# Recognition of the integron cassette protein VCH-CASS1 by a minibinder

The target was an integron cassette protein from Pseudomonadota containing a VCH-CASS1 chain domain.

Target sequence: MARNLSTDADIDAYIAKVIQEAHHHAQWVAQIIQPLSDEVRNKLNLSPDTVEVYERNGNLARTCWVTLSGNRYVFTYDYGGRKIDLKERTLRGRLIHSFDNNTPTATIAAVVAQL

Starting binder: GSPEEAARAESLFDRIISLLQAPGIDWREVRRLLEELIRIDERPSDPAAAFAASVLDISPDTSADARAFRRWFAREFRQ

The predicted pose of the binder on its target:
């Protein structure tokens, strides 16, 4: 089952692990993970907002479900596309934006501001 | 969501996770079960699909079944 990351420390640990794994298996997005997460976390208010991840036997699903002000979003690594996809509600939801190491910081800010 | 559908969805989820943790992954069965779970309840299908994707990303399996699963997954989840 997916688990809730209920503290900033839990989110810090998750992001660090995702970055470490990305350097081995997803190099095309490894550099964008921190600035993307920083922008999302600037918006995140954990008391009503949520962050959920799935992990089994030490393996991360490379997918994060985030609720911001009652709206659900998905950040997921698209291995074939070499990008992180931001989608509406579910893995099959509407694609909002795709991020990789070449995505400008201003673009990240603009996209996240509209969530 | 009837109680019967909820119980079936839980069973499908557990079965999918079990298959993905086996030494040899039966990708055809994983796909079959994921397709059924998606039809019943999209909510529990998300973490199951996400876990399948993470296993797929690091799998050295180049069999025809694994390649077929990769194509289906890309199509179904727009990747």
């Amino acid at each position: 089952m997916a688990r809730n990351l209920s503290t900033d420390a839990d989110i810090d640990a998750y992001i660090a692990k995702v970055i470490q794994e990305a350097h081995h298996h997803a190099q095309w997005v490894a550099q964008i993970i921190q600035p993307l997460s920083d922008e999302v976390r600037n918006k995140l208010n954990l008391s009503p907002d949520t962050v959920e991840v799935y992990e089994r036997n030490g393996n991360l699903a490379r997918t994060c479900w985030v609720t911001l002000s009652g709206n659900r979003y998905v950040f997921t690594y698209d291995y074939g596309g070499r990008k992180i996809d931001l989608k509406e509600r579910t893995l099959r939801g509407r694609l909002i934006h795709s991020f990789d190491n070449n995505t400008p910081t201003a673009t990240i800010a603009a996209v996240v501001a509209q969530l | 969501g009837s109680p019967e559908e909820a119980a079936r969805a839980e069973s499908l989820f557990d079965r999918i996770i079990s298959l993905l943790q086996a030494p040899g992954i039966d990708w055809r069965e994983v796909r079959r079960l994921l397709e059924e779970l998606i039809r019943i309840d999209e909510r529990p299908s998300d973490p199951a699909a996400a876990f399948a994707a993470s296993v797929l990303d690091i799998s050295p399996d180049t069999s025809a079944d694994a390649r077929a699963f990769r194509r289906w997954f890309a199509r179904e989840f727009r990747q």

All structures and binding outcomes here were predicted by computation, and none was checked by experiment.

## The third helix and its neighbours

The first trial put leucine in place of the binder's Phe51, and predicted affinity fell. From the third helix, phenylalanine had rested against the target's Tyr54 and Arg56, whereas leucine kept only Tyr54. A flat aromatic ring probably served the arginine better than a branched aliphatic chain could.

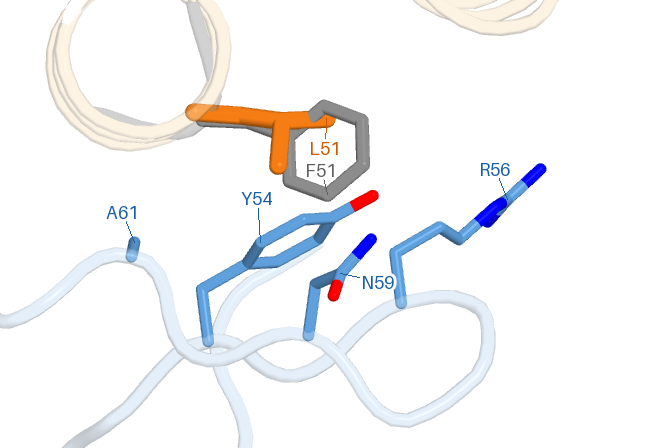
Leucine (new side chain, orange) in place of Phe51 (old side chain, gray), with target residues Tyr54, Arg56, Asn59 and Ala61 in blue. Here and below, any dashes link polar atoms that lie close in one sampled model; a bond that most other predictions lack is treated as absent in the text.

Glycine in place of Ile58, farther along that helix, lowered predicted affinity sharply. Isoleucine had only grazed the target's Arg62, yet the variant could not be placed reliably on the target. So slight a contact did not explain the loss; glycine may have destabilized the helix.

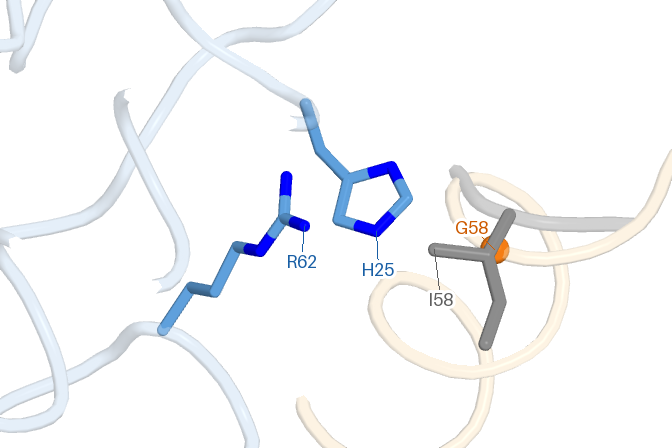
Glycine in place of Ile58, overlaid on the earlier pose, with target His25 and Arg62.

With alanine in place of Gln21, in the binder's first helix, predicted affinity was essentially unchanged. Glutamine had brushed the target's Arg56 and Asn57, and alanine made no lasting contact, suggesting that this edge contributed little. The substitution was not kept.

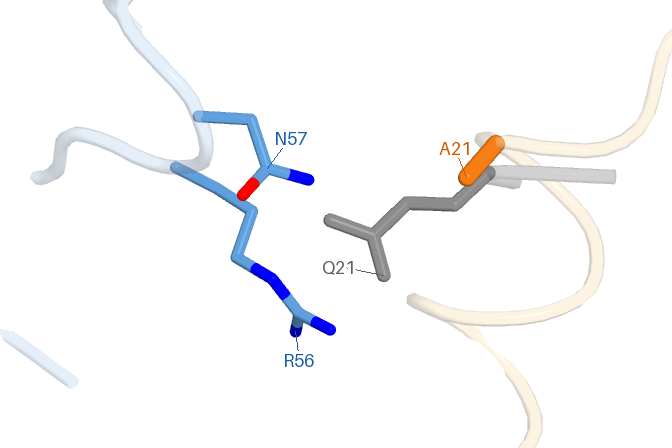
Alanine in place of Gln21, with target Arg56 and Asn57.

Predicted affinity fell steeply with leucine in place of Phe77, in the binder's fourth helix. Phenylalanine had lain against the target's Leu91 and Arg92, its backbone hydrogen-bonded to Lys87. Leucine gave no dependable binding mode, so hydrophobicity alone seemed insufficient.

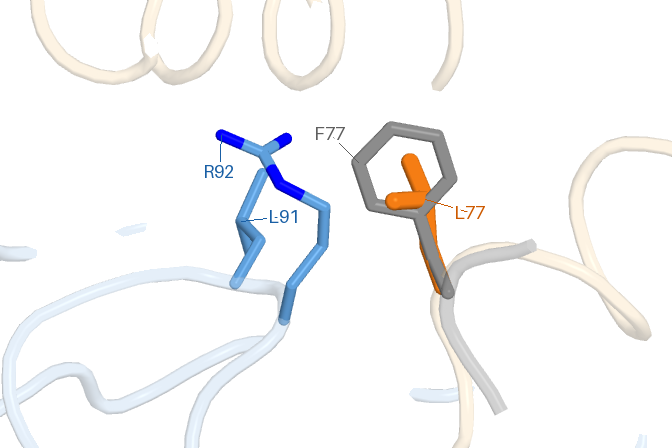
Leucine in place of Phe77, with target Leu91 and Arg92.

Serine in place of Ala50, in the binder's third helix, left predicted affinity about level. Alanine had sat against the target's Thr63 and Trp65; serine kept the tryptophan contact and hydrogen-bonded to the threonine. The new bond perhaps only repaid the cost of stripping water from the hydroxyl. Alanine stayed.

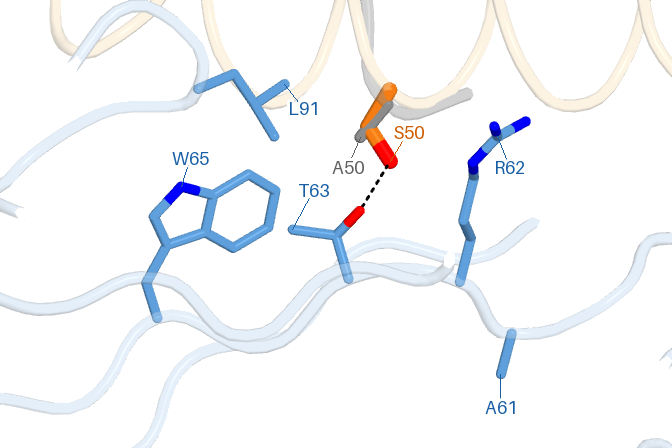
Serine in place of Ala50, with target residues including Thr63 and Trp65.

Leucine in place of the binder's Ser54, one turn along, raised predicted affinity. Serine had touched the target's Ala61, while leucine reached Asn59 in the same loop. The larger, helix-favoring side chain plausibly covered this loop better. Elsewhere, the binder's Glu42 exchanged a hydrogen bond to target Thr90 for a salt bridge to Arg89. This variant became the working design.

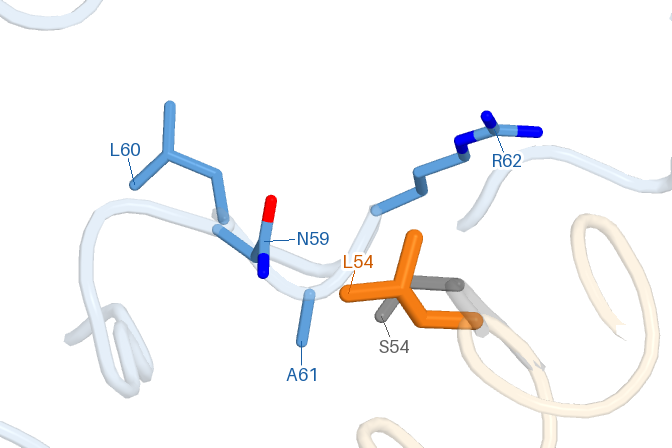
Leucine in place of Ser54, with target Asn59, Leu60, Ala61 and Arg62.

## Around the target's Arg92 and Arg56

Lysine in place of Glu76, in the working design's fourth helix, brought a large fall in predicted affinity. Glutamate had lain alongside the target's Arg92 and formed a salt bridge with it. With lysine, no convincing complex emerged, consistent with the loss of that attraction and possible repulsion between positive charges.

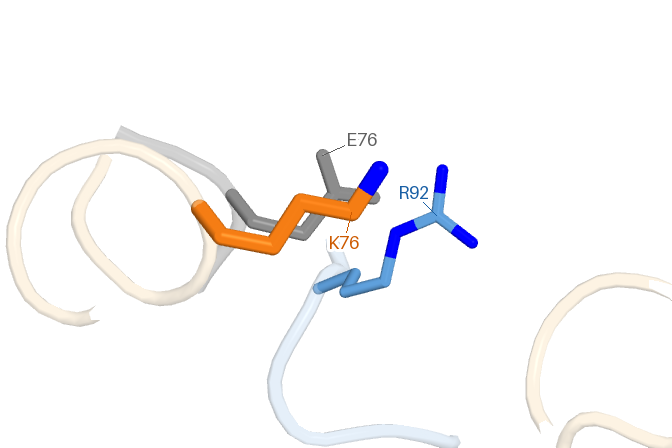
Lysine in place of Glu76, with target Arg92.

The next trial put aspartate in place of the binder's Phe77, and predicted affinity dropped heavily. The ring that had covered the target's Leu91 and Arg92 was gone, and the binder's placement became uncertain. Together with the leucine result, this suggested a need for a broad aromatic surface.

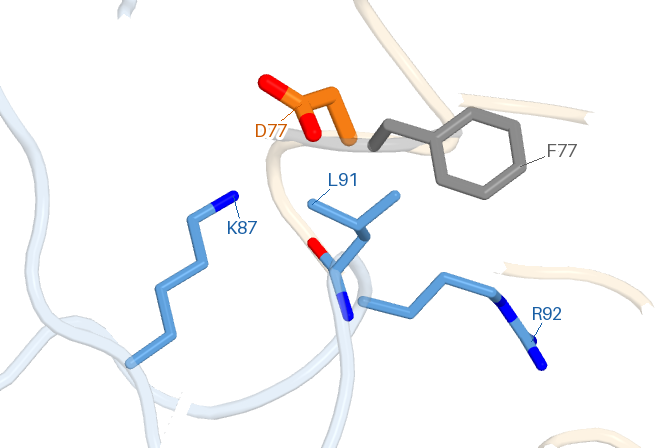
Aspartate in place of Phe77, overlaid on the earlier pose, with target Lys87, Leu91 and Arg92.

Serine in place of the binder's Glu76 sent predicted affinity far below that of the working design. The salt bridge and packing with target Arg92 dwindled to a glancing touch, although binder Leu54 gained contact with target Ala61. Serine lacked both charge and reach, and either could have mattered.

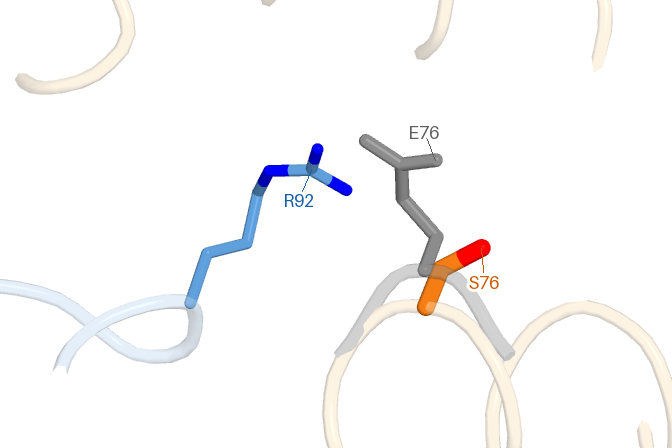
Serine in place of Glu76, with target Arg92.

With valine in place of the binder's Phe51, predicted affinity fell sharply. Where phenylalanine had spanned the target's Tyr54 and Arg56, valine yielded no trustworthy bound arrangement. It is shorter than leucine and less suited to a helix, so it may have cost both packing and local stability.

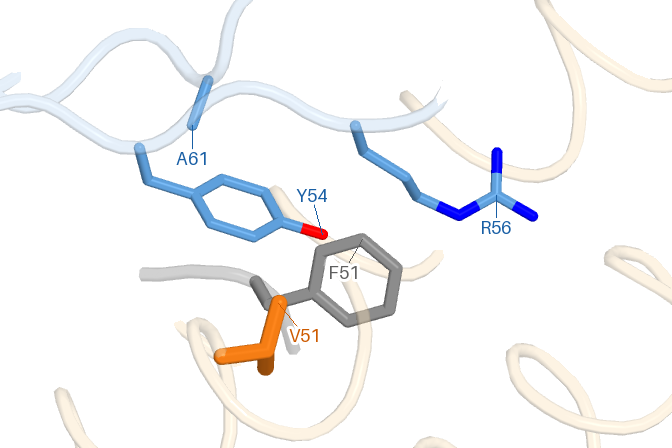
Valine in place of Phe51, with target Tyr54, Arg56 and Ala61.

Glutamine in place of the binder's Glu76 lowered predicted affinity greatly. It scarcely met the target's Arg92, and a new hydrogen bond from binder Gln21 to target Arg56 did not compensate. Because glutamine is about as long as glutamate but neutral, the missing negative charge was the likeliest cause of all three losses at this position.

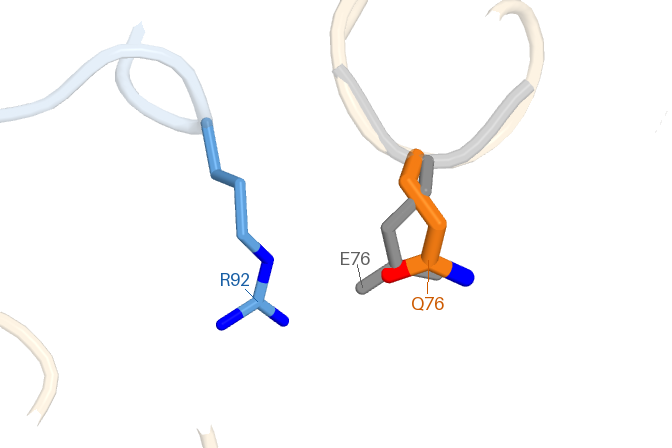
Glutamine in place of Glu76, with target Arg92.

## The target's Trp65 and the loop around Thr90

Predicted affinity dropped steeply with isoleucine in place of Asp46, in the binder's third helix. Aspartate had nestled against the target's Trp65, Thr90 and Leu91, hydrogen-bonding to Trp65 and to the Leu91 backbone. An isoleucine side chain could make neither bond, which may explain why the variant had no well-defined position on the target.

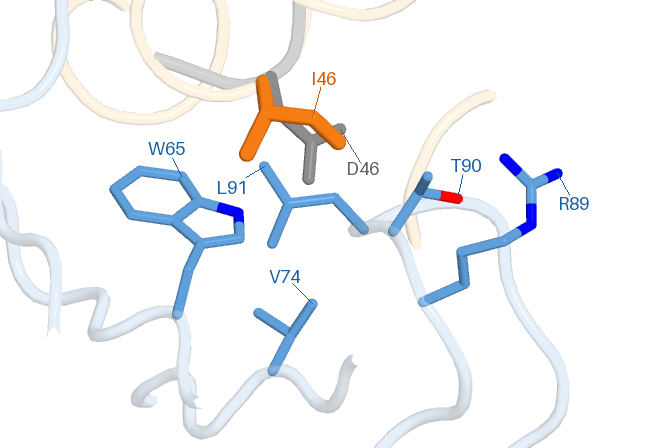
Isoleucine in place of Asp46, overlaid on the earlier pose, with target residues including Trp65, Thr90 and Leu91.

Serine in place of the binder's Asp46 also caused a large fall in predicted affinity, again leaving the complex uncertain. Polarity alone was apparently not enough: one short hydroxyl probably could not serve both partners of the carboxylate.

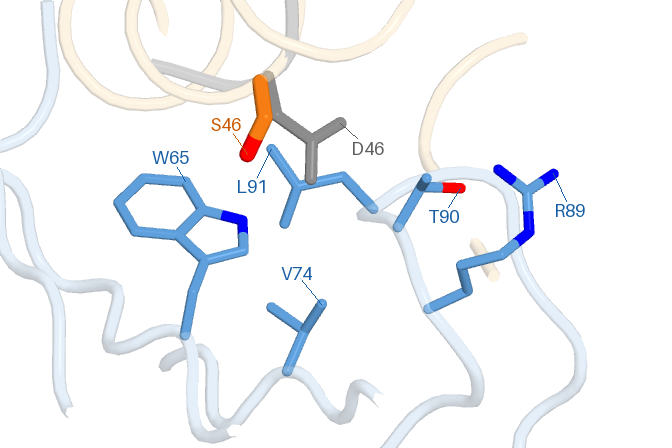
Serine in place of Asp46, overlaid on the earlier pose, with target residues including Trp65, Thr90 and Leu91.

With aspartate in place of Glu42, early in the binder's third helix, predicted affinity rose sharply. Glutamate had formed salt bridges with the target's Arg89 and Arg92 while touching Thr90. Aspartate kept Thr90 and the Arg92 bridge but gave up the one to Arg89, and binder Phe51 gained contact with target Asn59. The contacts did not fully explain so large a gain; the shorter acid may have paid less for being immobilized, or let the helix settle better. It joined Leu54 in the working design.

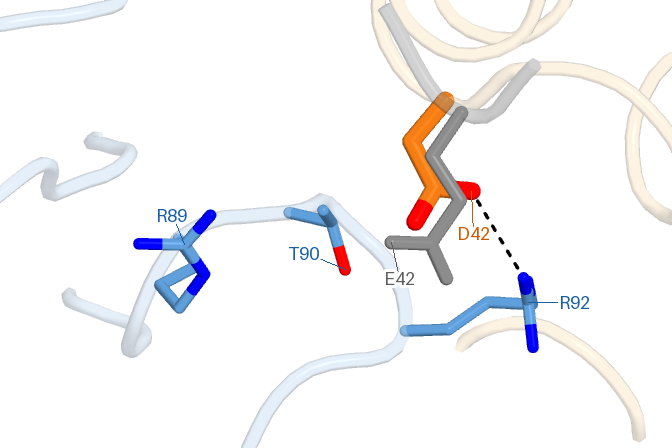
Aspartate in place of Glu42, with target Arg89, Thr90 and Arg92.

## Beside the target's Tyr54 and Tyr79

Tyrosine in place of the binder's Phe51 lowered predicted affinity severely. In the working design, phenylalanine touched the target's Tyr54, Arg56 and Asn59. Tyrosine retained only Tyr54, and binder Leu54 lost contact with target Arg62. The added hydroxyl may have been too bulky or too polar for the ring to sit as before.

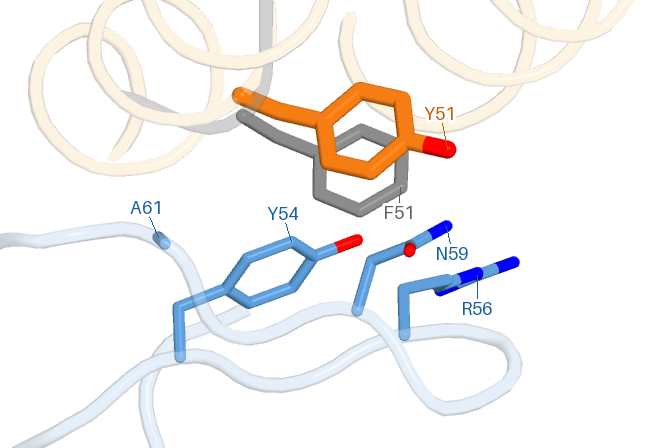
Tyrosine in place of Phe51, with target Tyr54, Arg56, Asn59 and Ala61.

Predicted affinity fell with methionine in place of Pro47, in the binder's third helix. Methionine kept proline's contacts with the target's Ala2, Tyr54 and Trp65 and added Glu52, while binder Asp42 gained a salt bridge to target Arg89. However, the binder's Phe13, Phe51 and Leu54 parted from the target's Met1, Asn59 and Arg62, respectively. The longer side chain seemed to gain local contact at the expense of the wider fit.

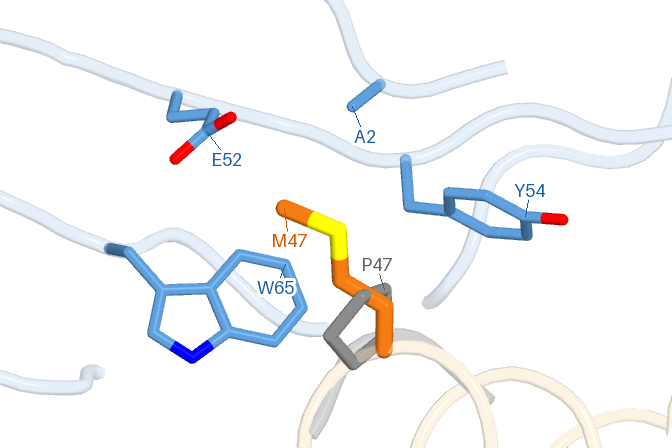
Methionine in place of Pro47, with target Ala2, Glu52, Tyr54 and Trp65.

Glycine in place of Ala53, in the same binder helix, reduced predicted affinity. Alanine's faint contact with the target's Tyr79 disappeared. Binder Asp57 lost its salt bridge to target Arg62 and binder Phe51 its contact with target Asn59, though binder Gln79 gained a hydrogen bond to the backbone of target Gly93. Glycine may have loosened the helix that presented its neighbours.

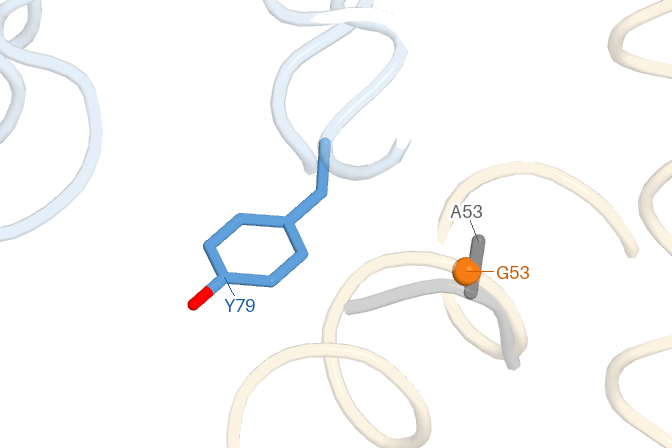
Glycine in place of Ala53, with target Tyr79.

## The interface as a whole

The best design carried leucine in place of Ser54 and aspartate in place of Glu42. Its predicted affinity stood far above that of the starting binder, and its interface was modelled with confidence.

Final binder: GSPEEAARAESLFDRIISLLQAPGIDWREVRRLLEELIRIDDRPSDPAAAFAALVLDISPDTSADARAFRRWFAREFRQ

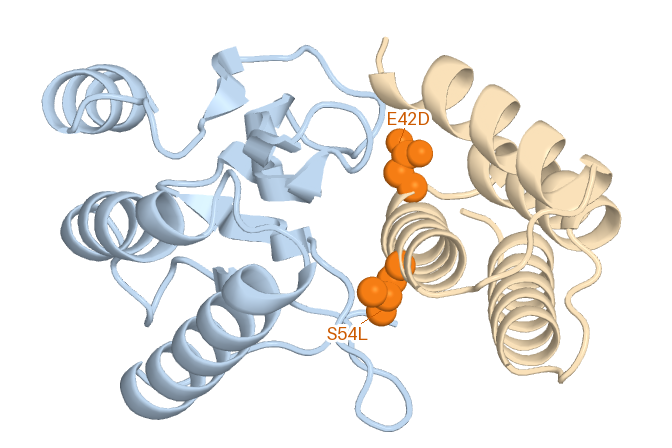
The final complex, with the target in pale blue, the binder in pale orange, and the substituted Asp42 and Leu54 side chains as orange spheres.

The predictions favored an interface carried by the binder's third helix and supported by its fourth. They preferred acids at three binder positions: Asp46 for hydrogen bonds to the target's Trp65 and Leu91 backbone, and Asp42 and Glu76 beside the target's Arg92. In the final model, Asp42 held the salt bridge to that arginine while Glu76 lay against it. For packing, they favored phenylalanine at binder position 51, against target Tyr54, Arg56 and Asn59, and at 77, against target Leu91 and Arg92. Leucine suited binder position 54, along the target loop from Asn59 to Arg62, with compact proline at 47 and either alanine or serine at 50.

The predictions disfavored neutralizing or reversing the binder's charge at 76, removing its carboxylate at 46, replacing either key phenylalanine (even with tyrosine at 51), and introducing glycine at 53 or 58. An added contact or salt bridge did not by itself raise predicted affinity; the fit of the whole helix appeared to matter more.